# A nanobody against an archaeal SprT-like protein

The starting design was a 113-residue nanobody, modelled with all three CDR loops against a SprT-like domain-containing protein from a Candidatus Poseidoniales archaeon. All structures and outcomes here are model predictions, and experiments might show something different.

Target sequence: MPRPTPAQHEALLRLREHVVSHMNDLGMLGPGNQELLFNTPLGVLRKNATQRHGVTRWKRHQEGLELLTVDLHPRLLTEEWTDYGTFVMFHEFIHALGWRAHDAEFRSLEARWPNKQAVSQGPLFTNTLRLEQAKWIWYCPSCEGKFPRKRRANGRFQCRGCKVNLLDMPRSSSR

Starting nanobody: QVQLQESGGGLVQPGGSLRLSCAASGTIRGLNAAGWYRQAPGKERELVASIITETYTKYAESVEGRFTISRDNVKNTLYLQMNSLKPEDTAMYYCRDKLEDSWGQGTQVTVSS

Here is the predicted structure of the unmutated complex.
Amino acid sequence: MPRPTPAQHEALLRLREHVVSHMNDLGMLGPGNQELLFNTPLGVLRKNATQRHGVTRWKRHQEGLELLTVDLHPRLLTEEWTDYGTFVMFHEFIHALGWRAHDAEFRSLEARWPNKQAVSQGPLFTNTLRLEQAKWIWYCPSCEGKFPRKRRANGRFQCRGCKVNLLDMPRSSSR
Amino acid sequence: QVQLQESGGGLVQPGGSLRLSCAASGTIRGLNAAGWYRQAPGKERELVASIITETYTKYAESVEGRFTISRDNVKNTLYLQMNSLKPEDTAMYYCRDKLEDSWGQGTQVTVSS
């Protein structure tokens, strides 16, 4: 598990202050749960992760489950993604309170988050990660479609609309 | 692993009251996210009441105003106070811990004249 840099750790602490403040305003916390969330260790995911934006981690003991950490994708800790990152931490804190599954009650709690624009940024964040991590563009010479991928197509895939073989283009570095 | 034991069920006349208890063991966190569910014969299991947060609870519409969920964190016990009981409240009542998705074995409540 990667360790957060000092700057990342400071950003995580700032996000937690915002999240706990909002959860208190929503009437979601009493003293015990507030202490739990402030004592929860905060961490980061590997920067090349694409499957999850945040994770609440547990360890099974004979005497029960121990809350280990709440980890966020480090890309969320930038100014561009602060609002969405705050929502991701809120989502993970609902898990930390004991709501493991994304059932109707979880979604009811989640829906109380006031910044609805931030909530909707999940797909945009996923797409940003995909684009930043792509090493290849699969190019359709017919429609000029460009499809970012981690691996070469090597002539094995076709453009669905044009039914022509996709060409491999190396992704140029960002300027 | 959490283990849940319900008690307090029984036979009661319409308009009567019962208090169900759910004692939890084998948990570090206690019953922080937990609730009561019920299942009548031939029907699907349904939510009766849950503690969403320390200060926020949710009830099925059919029991609101009549049932009260509460928790004793020292005894690690979840309660369901059931007042003004009706025949349609007859069911097996189950305690559920949301963290481990664990269920008790249930306690029968029968409301009959």
């Amino acid at each position: 598990m990667p360790r957060p840099t000092p700057a990342q750790h400071e950003a995580l602490l700032r996000l937690r202050e915002h999240v706990v403040s909002h959860m208190n305003d929503l009437g979601m916390l009493g003293p015990g749960n507030q202490e739990l969330l402030f004592n929860t260790p905060l961490g980061v995911l590997r920067k090349n992760a694409t499957q999850r934006h945040g994770v609440t981690r547990w360890k099974r003991h004979q005497e029960g489950l121990e809350l280990l950490t709440v980890d966020l994708h480090p890309r969320l800790l930038t100014e561009e993604w602060t609002d969405y990152g705050t929502f991701v931490m809120f989502h993970e804190f609902i898990h930390a309170l004991g709501w493991r599954a994304h059932d109707a009650e979880f979604r009811s709690l989640e829906a109380r988050w006031p910044n609805k624009q931030a909530v909707s940024q999940g797909p945009l964040f996923t797409n940003t990660l995909r684009l930043e991590q792509a090493k290849w563009i699969w190019y359709c010479p017919s429609c000029e479609g460009k499809f970012p991928r981690k691996r070469r197509a090597n002539g094995r895939f076709q453009c669905r609309g044009c039914k022509v073989n996709l060409l491999d283009m190396p992704r140029s570095s960002s300027r | 692993q959490v283990q849940l034991q319900e008690s307090g069920g029984g036979l009661v006349q319409p308009g009567g009251s019962l208090r169900l208890s759910c004692a939890a063991s084998g948990t570090i966190r206690g019953l922080n996210a937990a609730g009561w569910y019920r299942q009548a014969p031939g029907k699907e299991r349904e939510l009766v009441a849950s503690i969403i947060t320390e200060t926020y609870t949710k009830y099925a519409e059919s029991v609101e105003g009549r049932f009260t969920i509460s928790r004793d964190n020292v005894k690690n016990t979840l309660y369901l106070q059931m007042n003004s009981l009706k025949p349609e409240d007859t069911a097996m009542y189950y305690c559920r811990d949301k963290l481990e998705d664990s269920w008790g074995q249930g306690t029968q409540v029968t409301v009959s004249s």

Numbering runs sequentially along each chain, without an antibody scheme. Residues belong to the nanobody unless marked as the target's.

In CDR1, I28 lay against target H61, E63, G64 and E66, while R29 rested on target W58 and hydrogen-bonded to the backbone of target A96. N32 bonded to target N33 and the backbone of target L97. In CDR2, I52 touched target W99 and L109, and T53, E54 and T55 bonded to the target backbone between G27 and N33. In CDR3, L99 sat among target W58, L65, G98 and R100, flanked by salt bridges from K98 to target D103 and E105 and from E100 to target R60.

Each variant was built on and compared with the parent sequence, the best design up to that point.

## The loops around target W58 and L97

Computed against the starting design, R29I/T53L/L99T was positive for binding and became the parent sequence. I29 stayed on target W58 but gave up the bond to target A96. L53 exchanged a hydrogen bond to the backbone of target M28 for nonpolar contact extending to target L109 and R112. The smaller T99 let go of target W58 and L65 while bonding to target G98 and R100. Threonine's hydroxyl may suit this exposed backbone, but no single mutation could be credited.

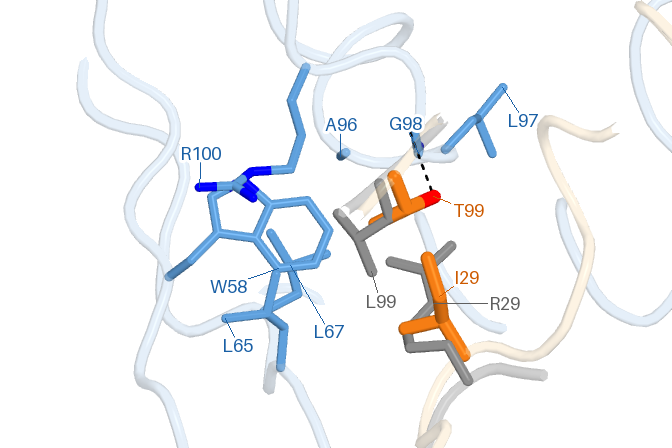
L99T and R29I near target W58, L65, A96 and G98, with old side chains gray, new ones orange and target residues blue. Each close-up shows one of several predicted models, with close polar atoms joined by dashes; the discussion ignores those that don't recur across predictions.

For N32I, the binding outlook was likely negative, and the parent sequence stayed. Isoleucine could not reproduce the asparagine's hydrogen bonds to target N33 and L97. The nanobody adopted a different pose, with I32 against target L131 and E132, suggesting that those bonds had helped fix its position.

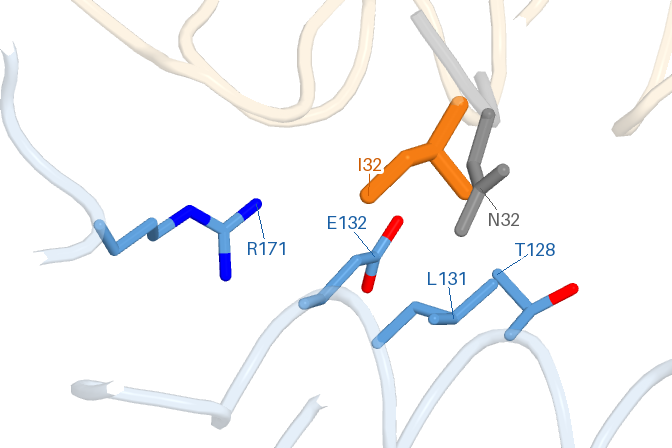
N32I near target T128, L131, E132 and R171, with the old binder laid onto the new pose.

Variant N32L gave a large predicted loss of affinity and was discarded. It removed the same polar side chain, and the model could no longer place the nanobody reliably. In this background, neither hydrophobic replacement stood in for asparagine.

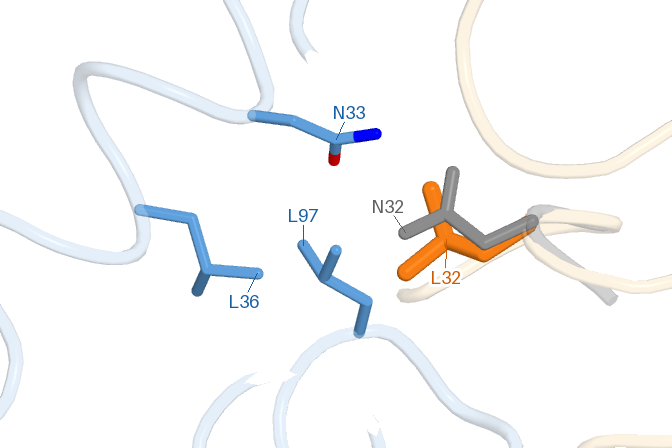
N32L near target N33, L36 and L97, with the variant laid onto the earlier design's pose.

## CDR2 beside target M28 and W99

L53T/Y56L was predicted to improve binding and was carried forward. The restored T53 again bonded to the backbone of target M28. Y56 had only grazed target R112, whereas L56 settled against both target M28 and R112. E54 also gained bonds to the backbone of target G30 and G32. The pair plausibly divided the work well, with a hydroxyl facing the backbone and a leucine covering the nonpolar parts of the methionine and arginine.

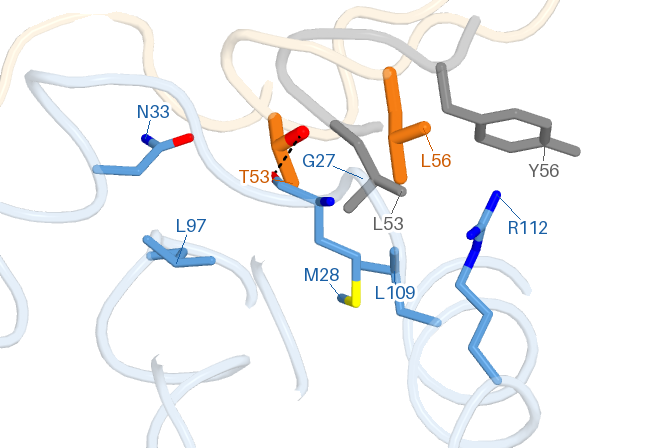
L53T and Y56L near target G27, M28, L109 and R112.

Compared with that design, I51F was computed to be positive for binding and joined the parent sequence. Both residues made only marginal contact with target W99, so direct packing did not explain the gain. Nearby, S50 gained a bond to target E105 and T53 switched from the backbone of target M28 to that of G27, while I52 and E54 lost bonds. The larger ring may have acted indirectly, by adjusting how CDR2 sat.

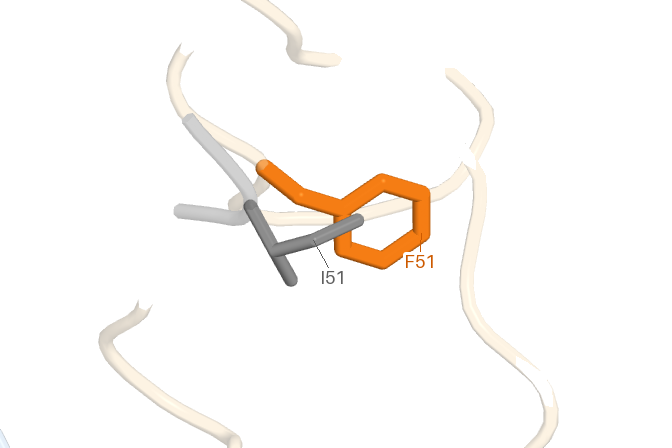
Close-up of I51F, with no target residue near enough to be drawn.

## CDR1 and CDR2 across the site

The binding outlook for I28T/N32V/F51I/L56F was strongly negative, so it was set aside. No dependable pose emerged. The mutations made I28 smaller and more polar where it had lain along target E63 to E66, removed the hydrogen bonding of N32, reversed I51F and put a ring where L56 had met target M28 and R112. Any of these could have contributed.

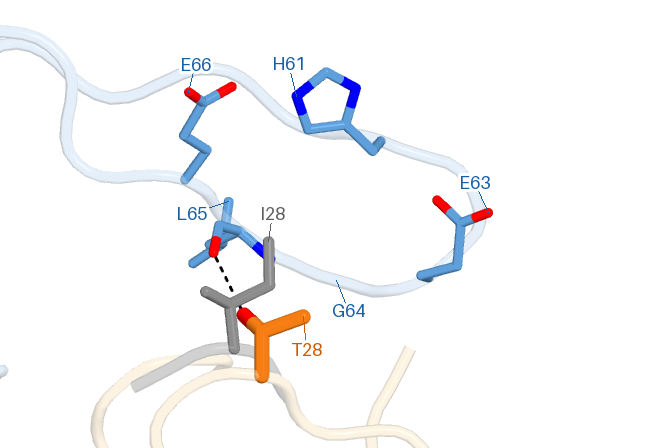
I28T near target H61, E63, G64, L65 and E66.

Variant I28L/I52V/L56Y/K98L showed a large predicted affinity loss and was rejected. Its placement, too, was uncertain. Leucine could not keep the salt bridges from K98 to target D103 and E105, and valine offered less surface than I52 to target W99 and L109. Losing a charge beside acidic residues was a plausible cost, but it could not be separated from the other changes, including those at 28 and 56.

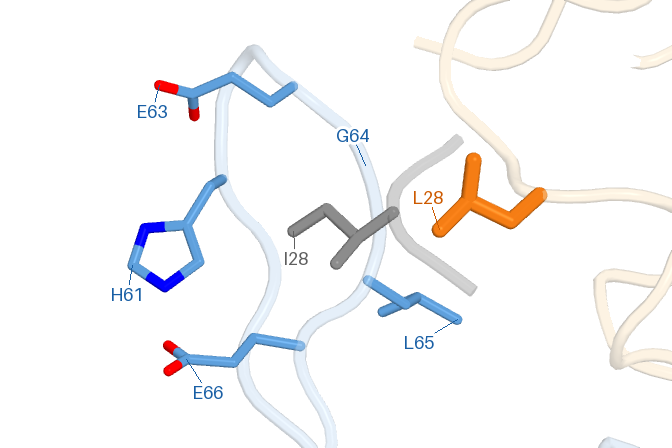
I28L near target H61, E63, G64, L65 and E66, with the variant laid onto the earlier design's pose.

I29R was predicted to weaken binding greatly, leaving the parent sequence unchanged. Arginine lay on target W58 just as isoleucine had, without recovering the starting design's bond to target A96. The framework residue Q1 even gained a backbone bond to target Q62. These contacts did not account for so large a drop.

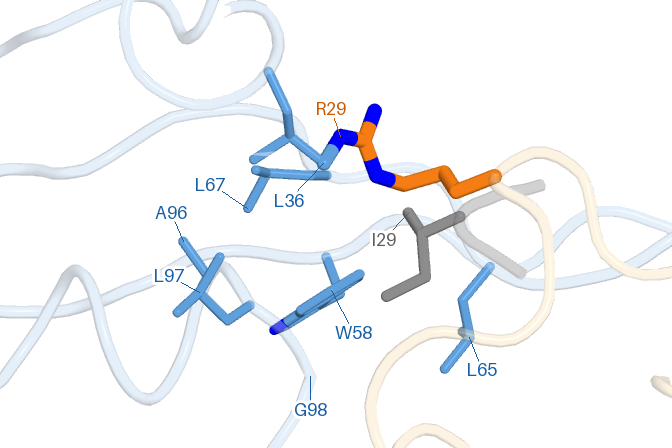
I29R near target L36, W58, L65, A96 and L97.

Computed against the same parent sequence, I29R/N32L/S50I/I52Y was positive for binding and replaced it. R29 remained on target W58, and L32 traded the asparagine's hydrogen bonds for packing against target L97 and G98. I50 lost the serine's bond to target E105 but met target W99. Y52 covered target W99, E105 and L109 and bonded through its backbone to target W99.

I29R and N32L had each been strongly unfavorable alone in the predictions. Fuller packing around the target tryptophan may have held the pose well enough to make the polar contacts at 32 dispensable. Whatever the cause, the single mutations had been poor guides to the combination.

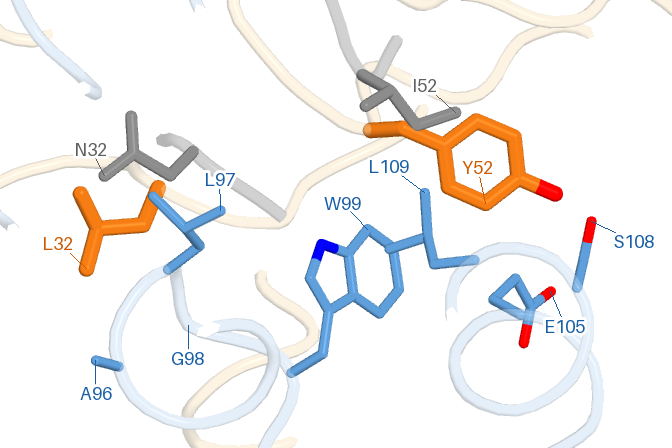
I52Y and N32L near target L97, G98, W99, E105 and L109.

## The surfaces flanking target W99

For L32Y/T99L, the binding outlook was strongly negative, and neither mutation was kept. Y32 only brushed target N33 and L97, losing the leucine's fit against target L97 and G98. L99 reached target L65 and kept a backbone bond to target G98, but the bond to target R100 disappeared. An oversized ring at 32, the missing hydroxyl at 99, or both could have been responsible.

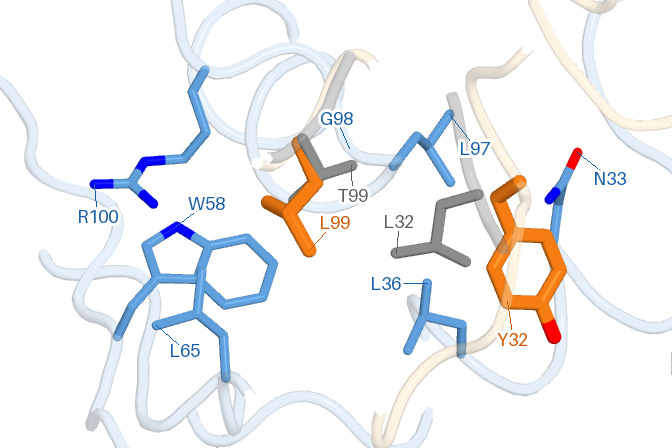
T99L and L32Y near target N33, W58, L65, L97, G98 and R100.

Variant A34V/E54P/E100N brought a large predicted loss of affinity and was dropped. Position 34 went from slight contact with target W99 to no stable contact. P54 still touched target N33 but lost the hydrogen bonds to target G32 and N33, consistent with proline having neither a polar side chain nor a backbone NH. N100 bonded to the backbone of target L65 but surrendered the salt bridge to target R60. Polar contacts thus suffered on both flanks.

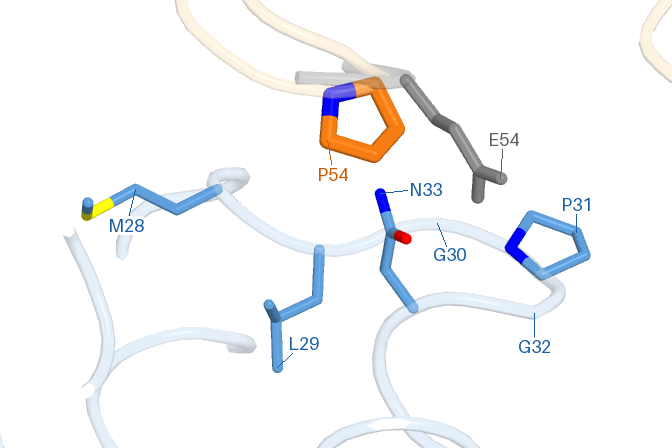
E54P near target G30, P31, G32 and N33.

L56Y was predicted to weaken binding, so leucine stayed. Tyrosine contacted target L109 and R112 and even hydrogen-bonded to the arginine. However, it left target M28, and T55 lost its bond to that residue's backbone. The new hydrogen bond apparently did not repay the lost hold on the methionine.

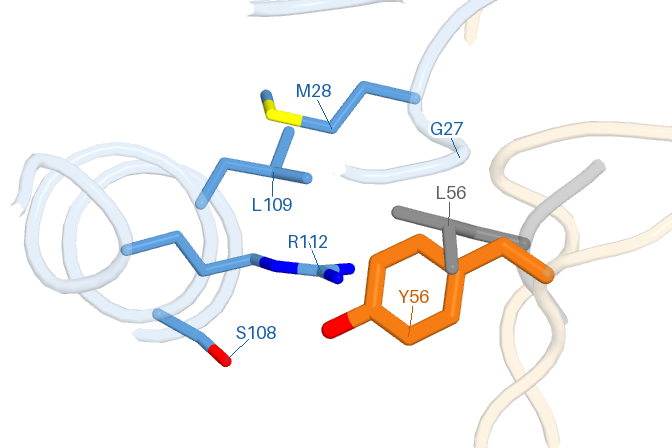
L56Y near target M28, S108, L109 and R112.

Computed against the parent sequence, I28A/Y52S/E54P was strongly negative for binding and was not retained. A28 kept only a faint touch on target E63 where isoleucine had spanned target E63 to E66. S52 still met target W99 but no longer reached target E105 or L109, and P54 had no lasting contact. The loss probably reflected thinner contact at several places, although their shares were unknown.

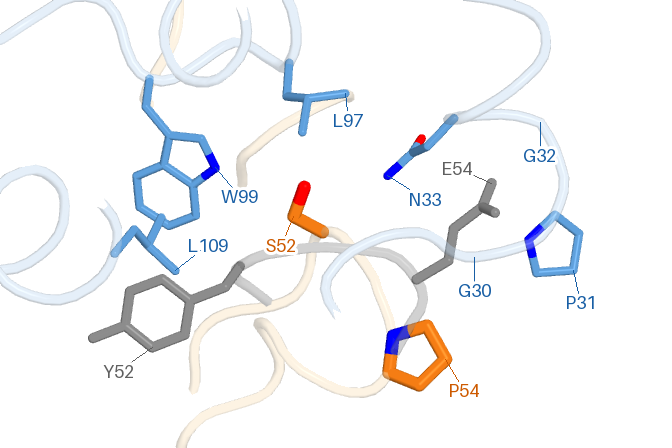
Y52S and E54P near target G30, G32, N33, W99 and L109.

The binding outlook for L32V/E100Y was likely negative, and the parent sequence stood. The shorter V32 scarcely reached target L97 and G98. Y100 lay against target G64 and L65 without the salt bridge to target R60, while I28 lost contact with target G64, L65 and E66. The tyrosine may have displaced I28, substituting one contact for another at the price of a charge pair.

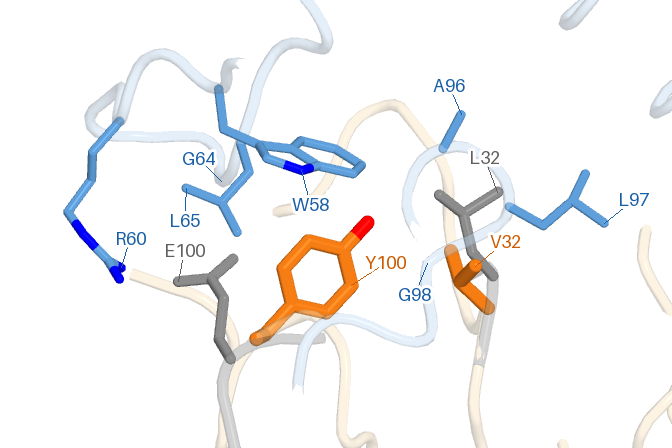
L32V and E100Y near target R60, G64, L65, L97 and G98.

Variant L56F gave a predicted affinity loss and was discarded. Like tyrosine, phenylalanine lay against target L109 and R112 and abandoned target M28. The bonds from Y52 to target W99 and from T53 to target M28 also disappeared. Since both aromatic residues behaved similarly, the ring's shape seemed a likelier problem than the tyrosine hydroxyl.

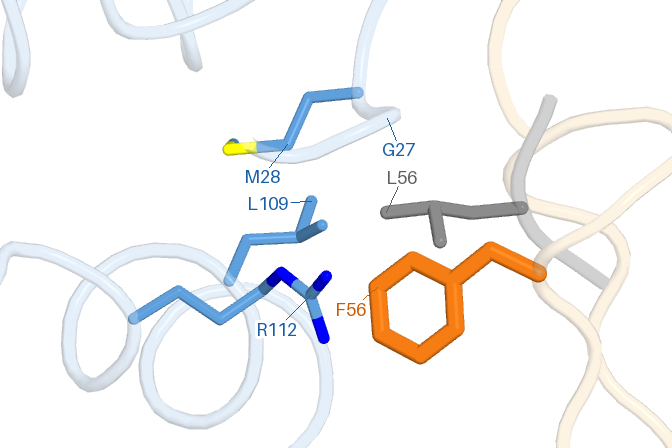
L56F near target G27, M28, L109 and R112.

I50V/Y52H/T55G was predicted to weaken binding greatly and was rejected. V50 stayed on target W99, and H52 kept the tyrosine's contacts except with target E105. The clearest structural change was at 55, where glycine lost the threonine's bonds to the backbone of target G27, M28 and L29. Glycine may also have loosened the loop, though its effect was not isolated.

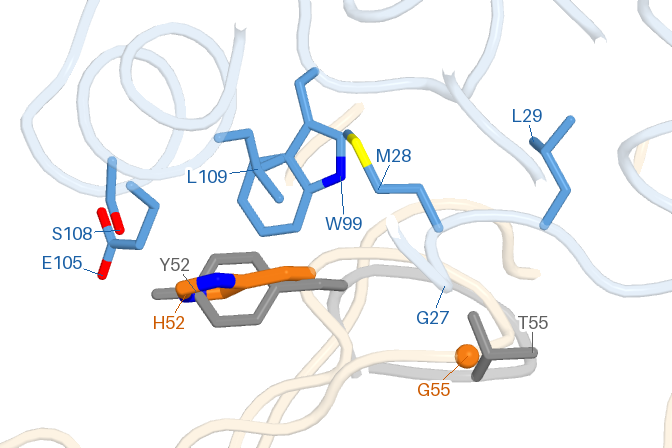
Y52H and T55G near target G27, M28, L29, W99, E105 and L109.

Computed against the parent sequence, L32F/F51W was negative for binding and was not adopted. F32 only skimmed target N33, L36 and L97 instead of resting on target L97 and G98, much as Y32 had. W51 remained as peripheral to target W99 as F51. I28 lost packing and Y52 lost its backbone bond, suggesting that the extra bulk had shifted the loops.

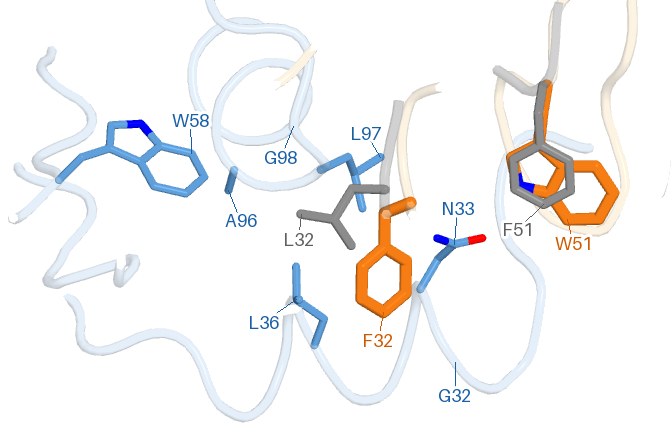
L32F and F51W near target N33, L36, W58, L97 and G98.

## The interface as a whole

The best design was the one produced by I29R/N32L/S50I/I52Y. Relative to the start it carried N32L/S50I/I51F/I52Y/Y56L/L99T, with positions 29 and 53 back to their original residues. Its predicted binding was far better than the starting design's, and its interface was modelled with confidence.

Final nanobody: QVQLQESGGGLVQPGGSLRLSCAASGTIRGLLAAGWYRQAPGKERELVAIFYTETLTKYAESVEGRFTISRDNVKNTLYLQMNSLKPEDTAMYYCRDKTEDSWGQGTQVTVSS

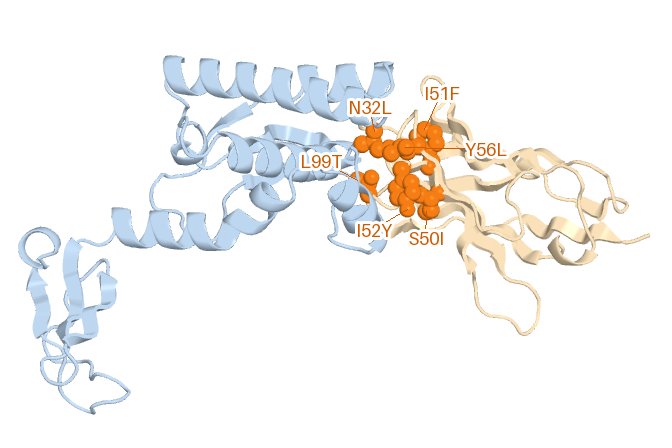
The final complex, with the target pale blue, the binder pale orange and side chains that differ from the start shown as orange spheres.

At the center, the predictions favored hydrophobic and aromatic cover for target W99, supplied by A33, I50 and Y52, with F51 probably helping indirectly. On either side they favored medium-sized aliphatic residues: I28 along target E63 to E66, L56 on target M28 and R112, and L32 on target L97 and G98. L32, like R29 on target W58, was favored only in combination with I50 and Y52; without that pair, asparagine at 32 and isoleucine at 29 fared better.

Exposed target backbone was best met by hydrogen-bonding residues: T53, E54 and T55 along target G27 to N33, and T99 at target G98 and R100. Charges were matched by K98 facing target D103 and E105 and by E100 facing target R60.

The predictions argued most directly against aromatic rings at 56. On evidence from combined mutations only, they also disfavored rings or valine at 32, smaller residues at 28 and 52, proline at 54, glycine at 55, and removal of the charge at 98 or 100.